Q: The target is flagellar protein FliT from Brockia lithotrophica: MRGREGSSDTEEILAAWQKLTEDVRRSLAQDDLSGVLAALEARERWISAYGNTLSRALAEASRISLREKLLAEEEALRSALEDRRRALLAALEELRTRTRAERSYTAQSREEGGFPSGGLVDHKG

The starting nanobody, numbered sequentially like the target, is: QVQLQESGGGLVQAGGSLRLSCTYSGQTFGILGMGWFRQAPGKERETVATIGLGTGRTQYADAVKGRFTISRDNAKDTVYLEMNSLKPEDTAVYYCASAFSFLRAREFDNWGQGTQVTVSS

Modelled complex:
């Protein structure tokens, strides 16, 4: 009995991903921008830990439809977040400034305000 | 984590056609979108086209609309750029890139080595 090697690990990993994704949707529907940012960061950590495992599991031909559905849901989520991009980036910068002030000497002397990623999602295409 | 390999570049006559391919591997689940970019000698790198890997939604630079088509084949982990009605101005090194995270400093953070496209008049 090798529970570590069973397909139940993949199903649990996938269920956790879907729950994290739903957390983003719920927070977005409630205009809870801090909750959106927290859920997105949890998703990033989750992908870092389990992304290779999911990639291998979803590479099977029998799962191509599931993989495409999950990616389509992800792209839809990204599209929904784009309308709030300016507000989300501002909220993230405010959070980073507060965290920096709470732990150490502040870096208020930065010459450029805001996040480095401003507006580079795509070129006029 | 993510490896990108372009192919399909070369020399082509003006008015001709060429298809570029980009195969990606590794941690592919985290890739939300792919893009083609180009850099001509002495110019800044510019976006050519992007595609979402889930929905297939596309965006194009104005200079290539109606002539270029980006497409995906998720079964082969491959994205294509079909280039028609090529002009000498399309001469550049073409790069494939992947987008991994919405909130990163750069939208596209993994890049291929590039493939040369040369359009002769």
């Amino acid at each position: 009995m090798r529970g570590r090697e069973g397909s139940s690990d993949t199903e649990e990993i996938l269920a956790a991903w879907q729950k994290l994704t739903e957390d983003v949707r719920r927070s977005l529907a409630q205009d809870d921008l801090s909750g959106v940012l927290a859920a997105l960061e949890a998703r990033e950590r989750w992908i870092s830990a389990y992304g290779n495992t999911l990639s291998r599991a979803l590479a099977e031909a029998s799962r191509i439809s599931l993989r495409e559905k999950l990616l389509a849901e992800e792209e839809a989520l990204r599209s929904a977040l784009e309308d709030r991009r300016r507000a989300l980036l501002a909220a993230l910068e405010e959070l980073r400034t507060r965290t920096r002030a709470e732990r150490s000497y502040t870096a208020q002397s930065r010459e450029e305000g805001g996040f480095p990623s401003g507006g580079l999602v795509d070129h006029k295409g | 984590q993510v490896q990108l390999q372009e192919s399909g570049g070369g020399l082509v006559q003006a008015g001709g056609s060429l298809r570029l391919s980009c195969t990606y591997s590794g941690q592919t689940f985290g890739i939300l979108g792919m893009g083609w970019f180009r850099q001509a000698p002495g110019k800044e790198r510019e976006t050519v086209a992007t595609i979402g890997l889930g929905t297939g939604r596309t965006q194009y630079a104005d200079a290539v609309k109606g002539r270029f088509t980006i497409s995906r084949d998720n079964a082969k982990d491959t994205v294509y750029l079909e280039m028609n009605s090529l002009k000498p101005e399309d001469t550049a090194v073409y790069y494939c890139a992947s987008a991994f995270s919405f909130l990163r400093a750069r939208e596209f953070d993994n890049w291929g080595q590039g493939t040369q496209v040369t359009v002769s008049s």

A: Every structure and binding outcome here comes from computation, not measurement.

Q: Any binding benefit from Phe102Ile in the binder's CDR3?

A: No predicted benefit, no harm. Neither the aromatic ring nor the branched chain gives a reliable placement on FliT, so there are no contacts to compare. The start remains the running best.

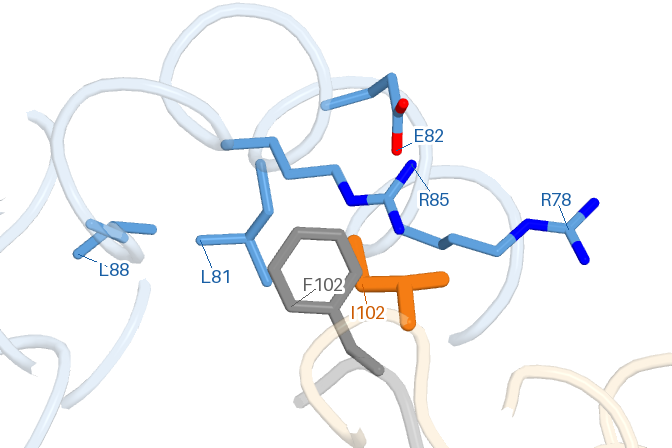
Phe102Ile near target Arg78, Leu81 and Glu82, with the old side chain gray, the new one orange and target residues blue. Throughout, dashed lines are the polar contacts of just the one model drawn; the text counts only contacts that most of the models share.

Q: Does Phe100Pro, also in CDR3, make this binder stickier?

A: Yes, much stickier in the prediction. The binder now settles into a defined position, with its Pro100 backbone hydrogen-bonding to target Arg78. Proline restricts the backbone and may hold the loop in a suitable shape. This mutant becomes the running best.

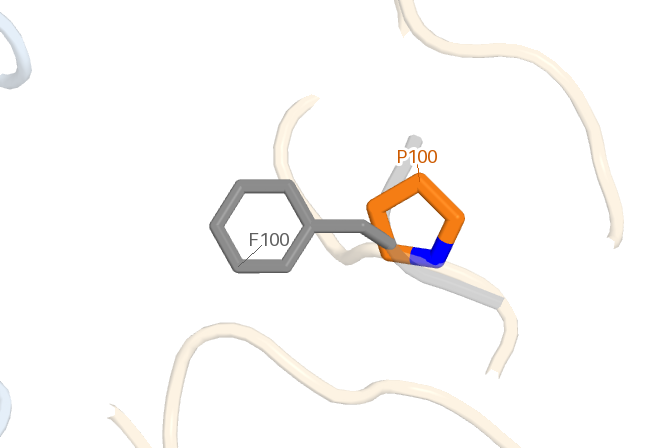
Phe100Pro, with the old binder overlaid on the new pose.

Q: Gly52Asn+Arg104His would impair recognition of the target. True?

A: True, predicted recognition suffers badly. Binder Gly52 in CDR2 grazes target Glu75, and Arg104 in CDR3 forms a salt bridge with target Glu44. The mutant has no dependable placement. Histidine is shorter and mostly uncharged, while asparagine adds bulk, so either could be responsible.

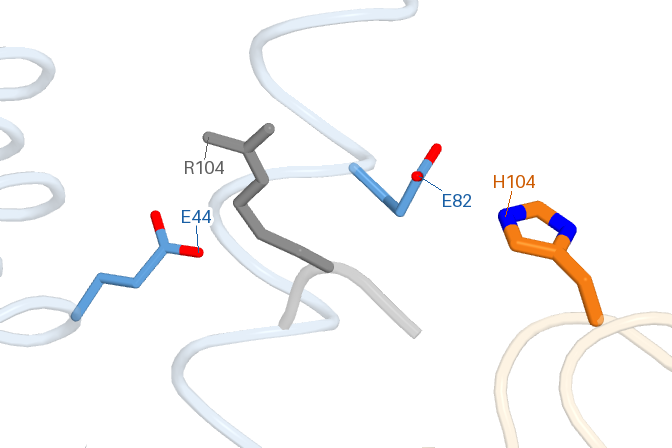
Arg104His overlaid on the earlier pose, beside target Glu44 and Glu82.

Q: Ala105Gly in CDR3: good idea or bad idea for binding?

A: Good idea, predicted affinity rises. Both residues only brush target Arg78, so the contacts don't explain the gain. Glycine may permit a more comfortable turn. It joins Pro100 in the running best.

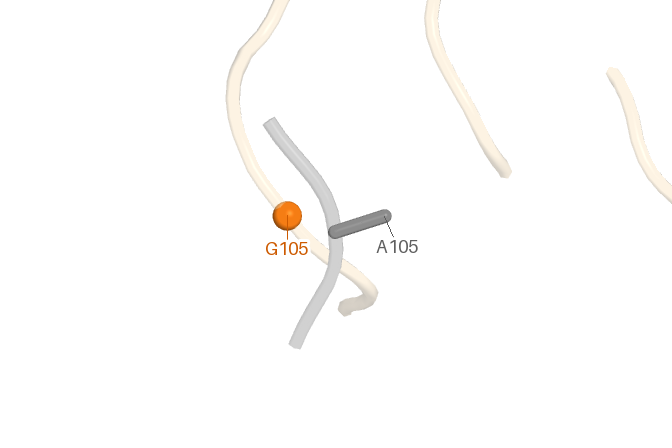
Ala105Gly in the binder's CDR3.

Q: Is there a benefit from Phe29Asn+Gly105Met?

A: None, it's a large predicted liability. Binder Phe29 in CDR1 nestles against target Leu54, Ser55, Leu58, Leu70 and Leu71. The mutant docks differently: Asn29 meets target Asp23 and Ala39 and hydrogen-bonds to Ser27 and the Gly35 backbone, while Met105 loses the light touch on Arg78. Polar asparagine probably suits the leucine patch poorly, though methionine may share the blame.

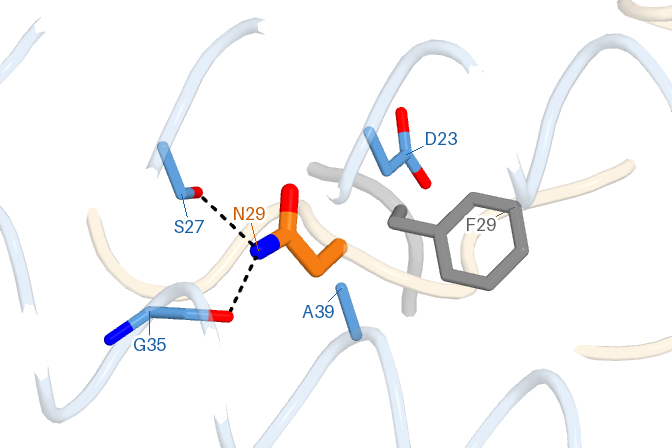
Phe29Asn near target Asp23, Ser27, Gly35 and Ala39, with the old binder overlaid on the new pose.

Q: Is the binder stickier with Phe29Leu+Leu103Glu?

A: No, it's modelled as far less sticky, with no trustworthy placement. Leucine offers the target's leucine patch less surface than Phe29 does. In CDR3, binder Leu103 lies against target Arg78 and Leu81, and glutamate puts a charge in that greasy contact. The two effects can't be separated.

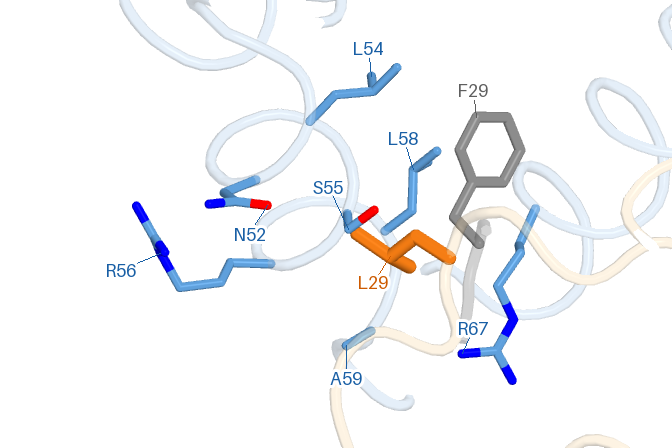
Phe29Leu overlaid on the earlier pose, near target Leu54, Ser55 and Leu58.

Q: Would Phe29Lys+Leu32Val impair recognition?

A: Yes, severely, according to the prediction. Binder Leu32 in CDR1 rests on target Leu71, Glu74, Glu75 and Arg78, whereas the mutant finds no convincing position. Valine may not reach as far, and lysine would bring a charge to Phe29's hydrophobic patch.

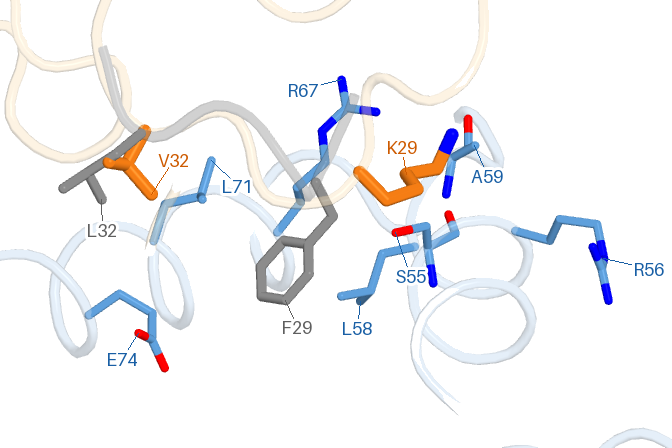
Phe29Lys+Leu32Val overlaid on the earlier pose, near target Leu58, Arg67, Leu71 and Glu74.

Q: Is Leu32Arg+Ser101Trp a good idea?

A: A bad one, as predicted binding drops sharply and the placement becomes uncertain. Arginine in place of binder Leu32 could be repelled by target Arg78. Binder Ser101 in CDR3 just skims target Leu71 and Glu74, where tryptophan may be too bulky.

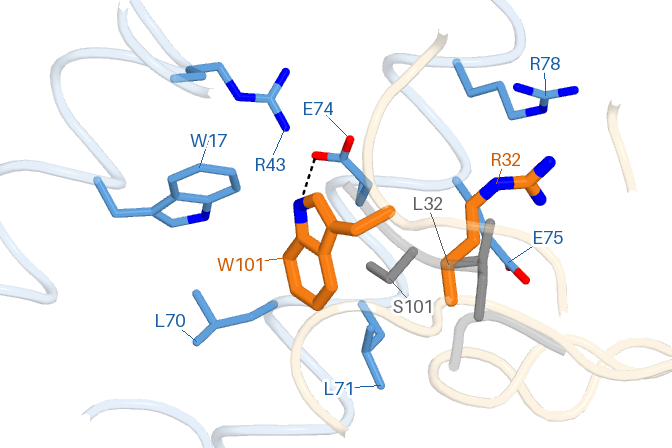
Leu32Arg+Ser101Trp among target Trp17, Leu71, Glu74, Glu75 and Arg78.

Q: Any gain from Phe29Leu+Pro100Glu?

A: None, a heavy loss is predicted. Of Phe29's five target partners, Leu29 keeps only Leu54 and, through a backbone hydrogen bond, Ser55. Binder Glu100 lacks proline's bond to target Arg78, and binder Leu32 leaves target Leu71. Both loops lose contacts, and either change could be the cause.

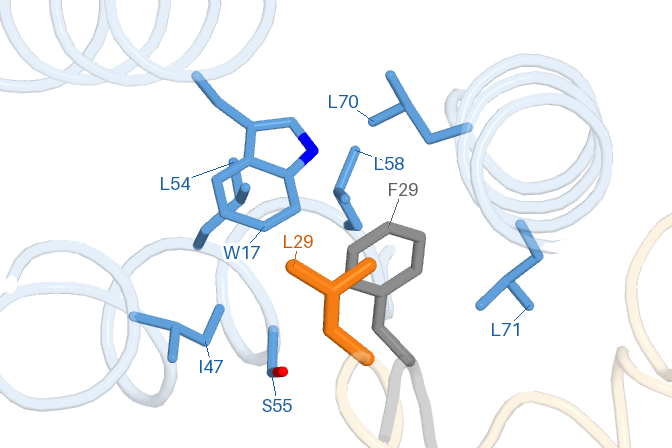
Phe29Leu near target Leu54, Ser55, Leu58, Leu70 and Leu71.

Q: Does Phe102Met make it stickier?

A: No, less sticky in the model. Binder Phe102 presses against target Trp17, Ile47 and Leu54, but Met102 merely grazes Glu74 and Arg78. Binder Leu32 also loses target Leu71. A rigid ring seems to fill this patch better than a flexible chain. The earlier tie with isoleucine says little, since neither design had a settled position.

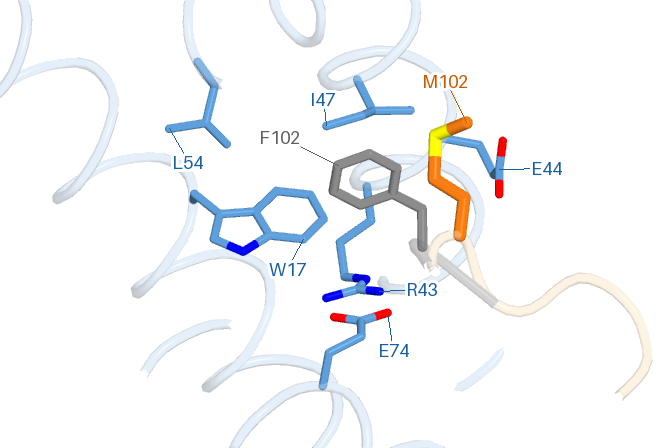
Phe102Met near target Trp17, Ile47, Leu54 and Glu74.

Q: Thr28Ser+Ile31Glu in CDR1 would harm recognition. True?

A: True, the predicted harm is large, and no reliable placement remains. Binder Thr28 hydrogen-bonds to target Arg67, and Ile31 lightly touches target Leu71. Serine keeps a hydroxyl, so a new charge beside that leucine is the likelier suspect, but neither change is tested alone.

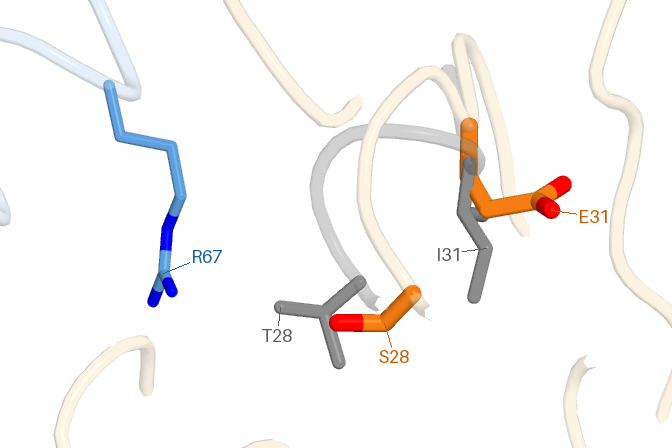
Thr28Ser+Ile31Glu overlaid on the earlier pose, beside target Arg67.

Q: Ser101Asn+Glu107Asp in CDR3: good or bad for binding?

A: Good, computed affinity rises. Binder Asn101 skims target Leu71 and Glu74 just as serine does, and neither acid at 107 makes a lasting target contact. The contacts leave the gain unexplained, and neither change can take sole credit. Both enter the running best.

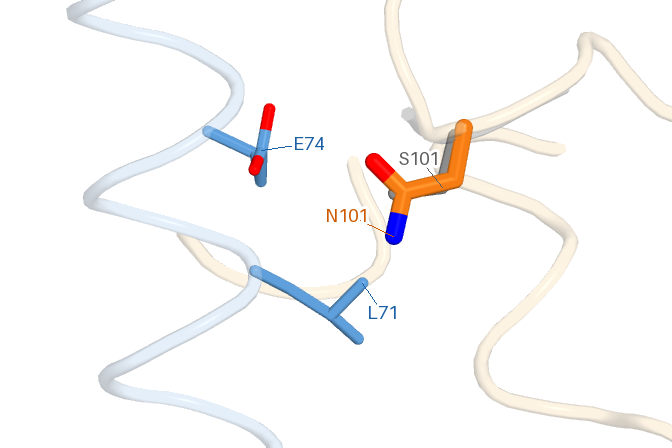
Ser101Asn beside target Leu71 and Glu74.

Q: Does binding benefit from Gly54Thr+Leu103Asn?

A: No, the pair is a major predicted liability, leaving the docking unresolved. Binder Gly54 in CDR2 hydrogen-bonds through its backbone to target Glu75, and branched threonine could distort that turn. Asparagine at 103 gives up the hydrophobic side chain resting on target Arg78 and Leu81. Either might matter.

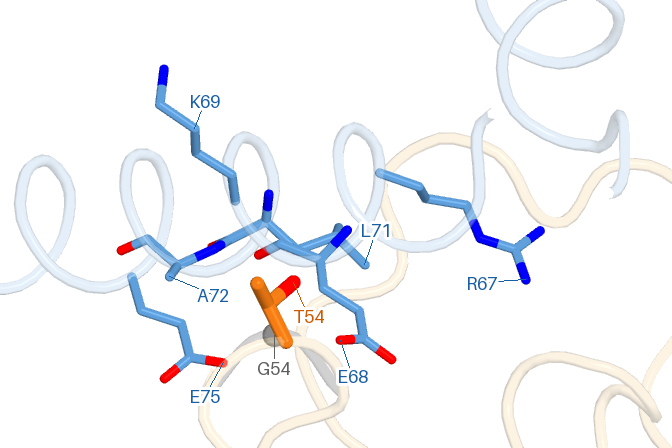
Gly54Thr overlaid on the earlier pose, near target Glu68, Leu71, Ala72 and Glu75.

Q: Does Pro100Glu alone make the binder stickier?

A: No, it's predicted to be far less sticky. Glu100 keeps the backbone hydrogen bond to target Arg78, yet binder Leu32 loses target Leu71 and binder Leu103 loses target Leu81. That suggests proline's value lies in positioning other residues, which neither glutamate nor the original phenylalanine appears to manage.

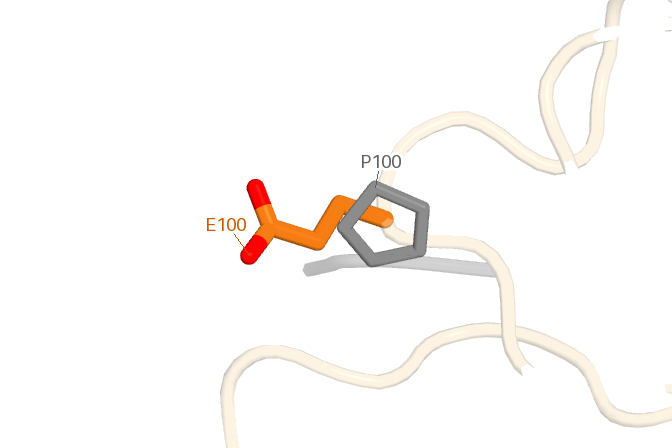
Pro100Glu in the binder's CDR3.

Q: Asn101Arg would impair recognition. True?

A: True, predicted recognition falls steeply. Where Asn101 only skims target Leu71 and Glu74, Arg101 gains a salt bridge to target Glu44 and leans on Ile47. But binder Thr28 and Phe29 both lose target Arg67, and binder Phe102 loses target Trp17. The long side chain apparently makes its contacts by shifting the rest of the interface.

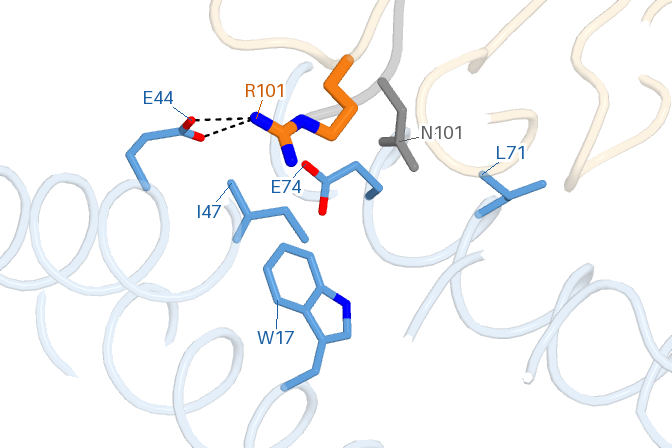
Asn101Arg among target Trp17, Glu44, Ile47, Leu71 and Glu74.

Q: Which design is best overall?

A: The one carrying Phe100Pro+Ser101Asn+Ala105Gly+Glu107Asp. Its predicted binding is far better than the start's, with moderate confidence in the interface.

Its sequence is: QVQLQESGGGLVQAGGSLRLSCTYSGQTFGILGMGWFRQAPGKERETVATIGLGTGRTQYADAVKGRFTISRDNAKDTVYLEMNSLKPEDTAVYYCASAPNFLRGRDFDNWGQGTQVTVSS

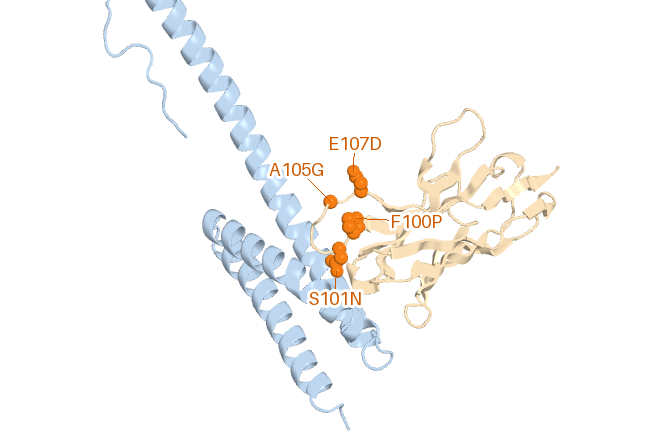
The final complex, with the target pale blue, the binder pale orange and the changed side chains as orange spheres.

Q: What does this target want from a binder?

A: The predictions favor hydrophobic side chains against FliT's helices. Binder Phe29 covers the patch around target Leu54, Leu58, Leu70 and Leu71, and Phe102 meets target Trp17 and Ile47. Binder Leu32 and Leu103 reach target Leu71 and Leu81 respectively, and both lie against Arg78.

Polar contacts surround these. Binder Arg104 pairs with target Glu44. Binder Thr28 and framework Asn74 and Asp77 engage target Arg67, while binder Gly54 and Thr55 hydrogen-bond to target Glu75. In CDR3, the predictions favor proline at 100 and glycine at 105, whose backbones both bond to target Arg78 in the final model, along with a modest polar residue at 101.

They disfavor glutamate at 100, methionine at 102 and arginine at 101, despite its new salt bridge. Smaller or more polar residues at 29, 32 and 103 also look risky, although that evidence comes only from paired changes.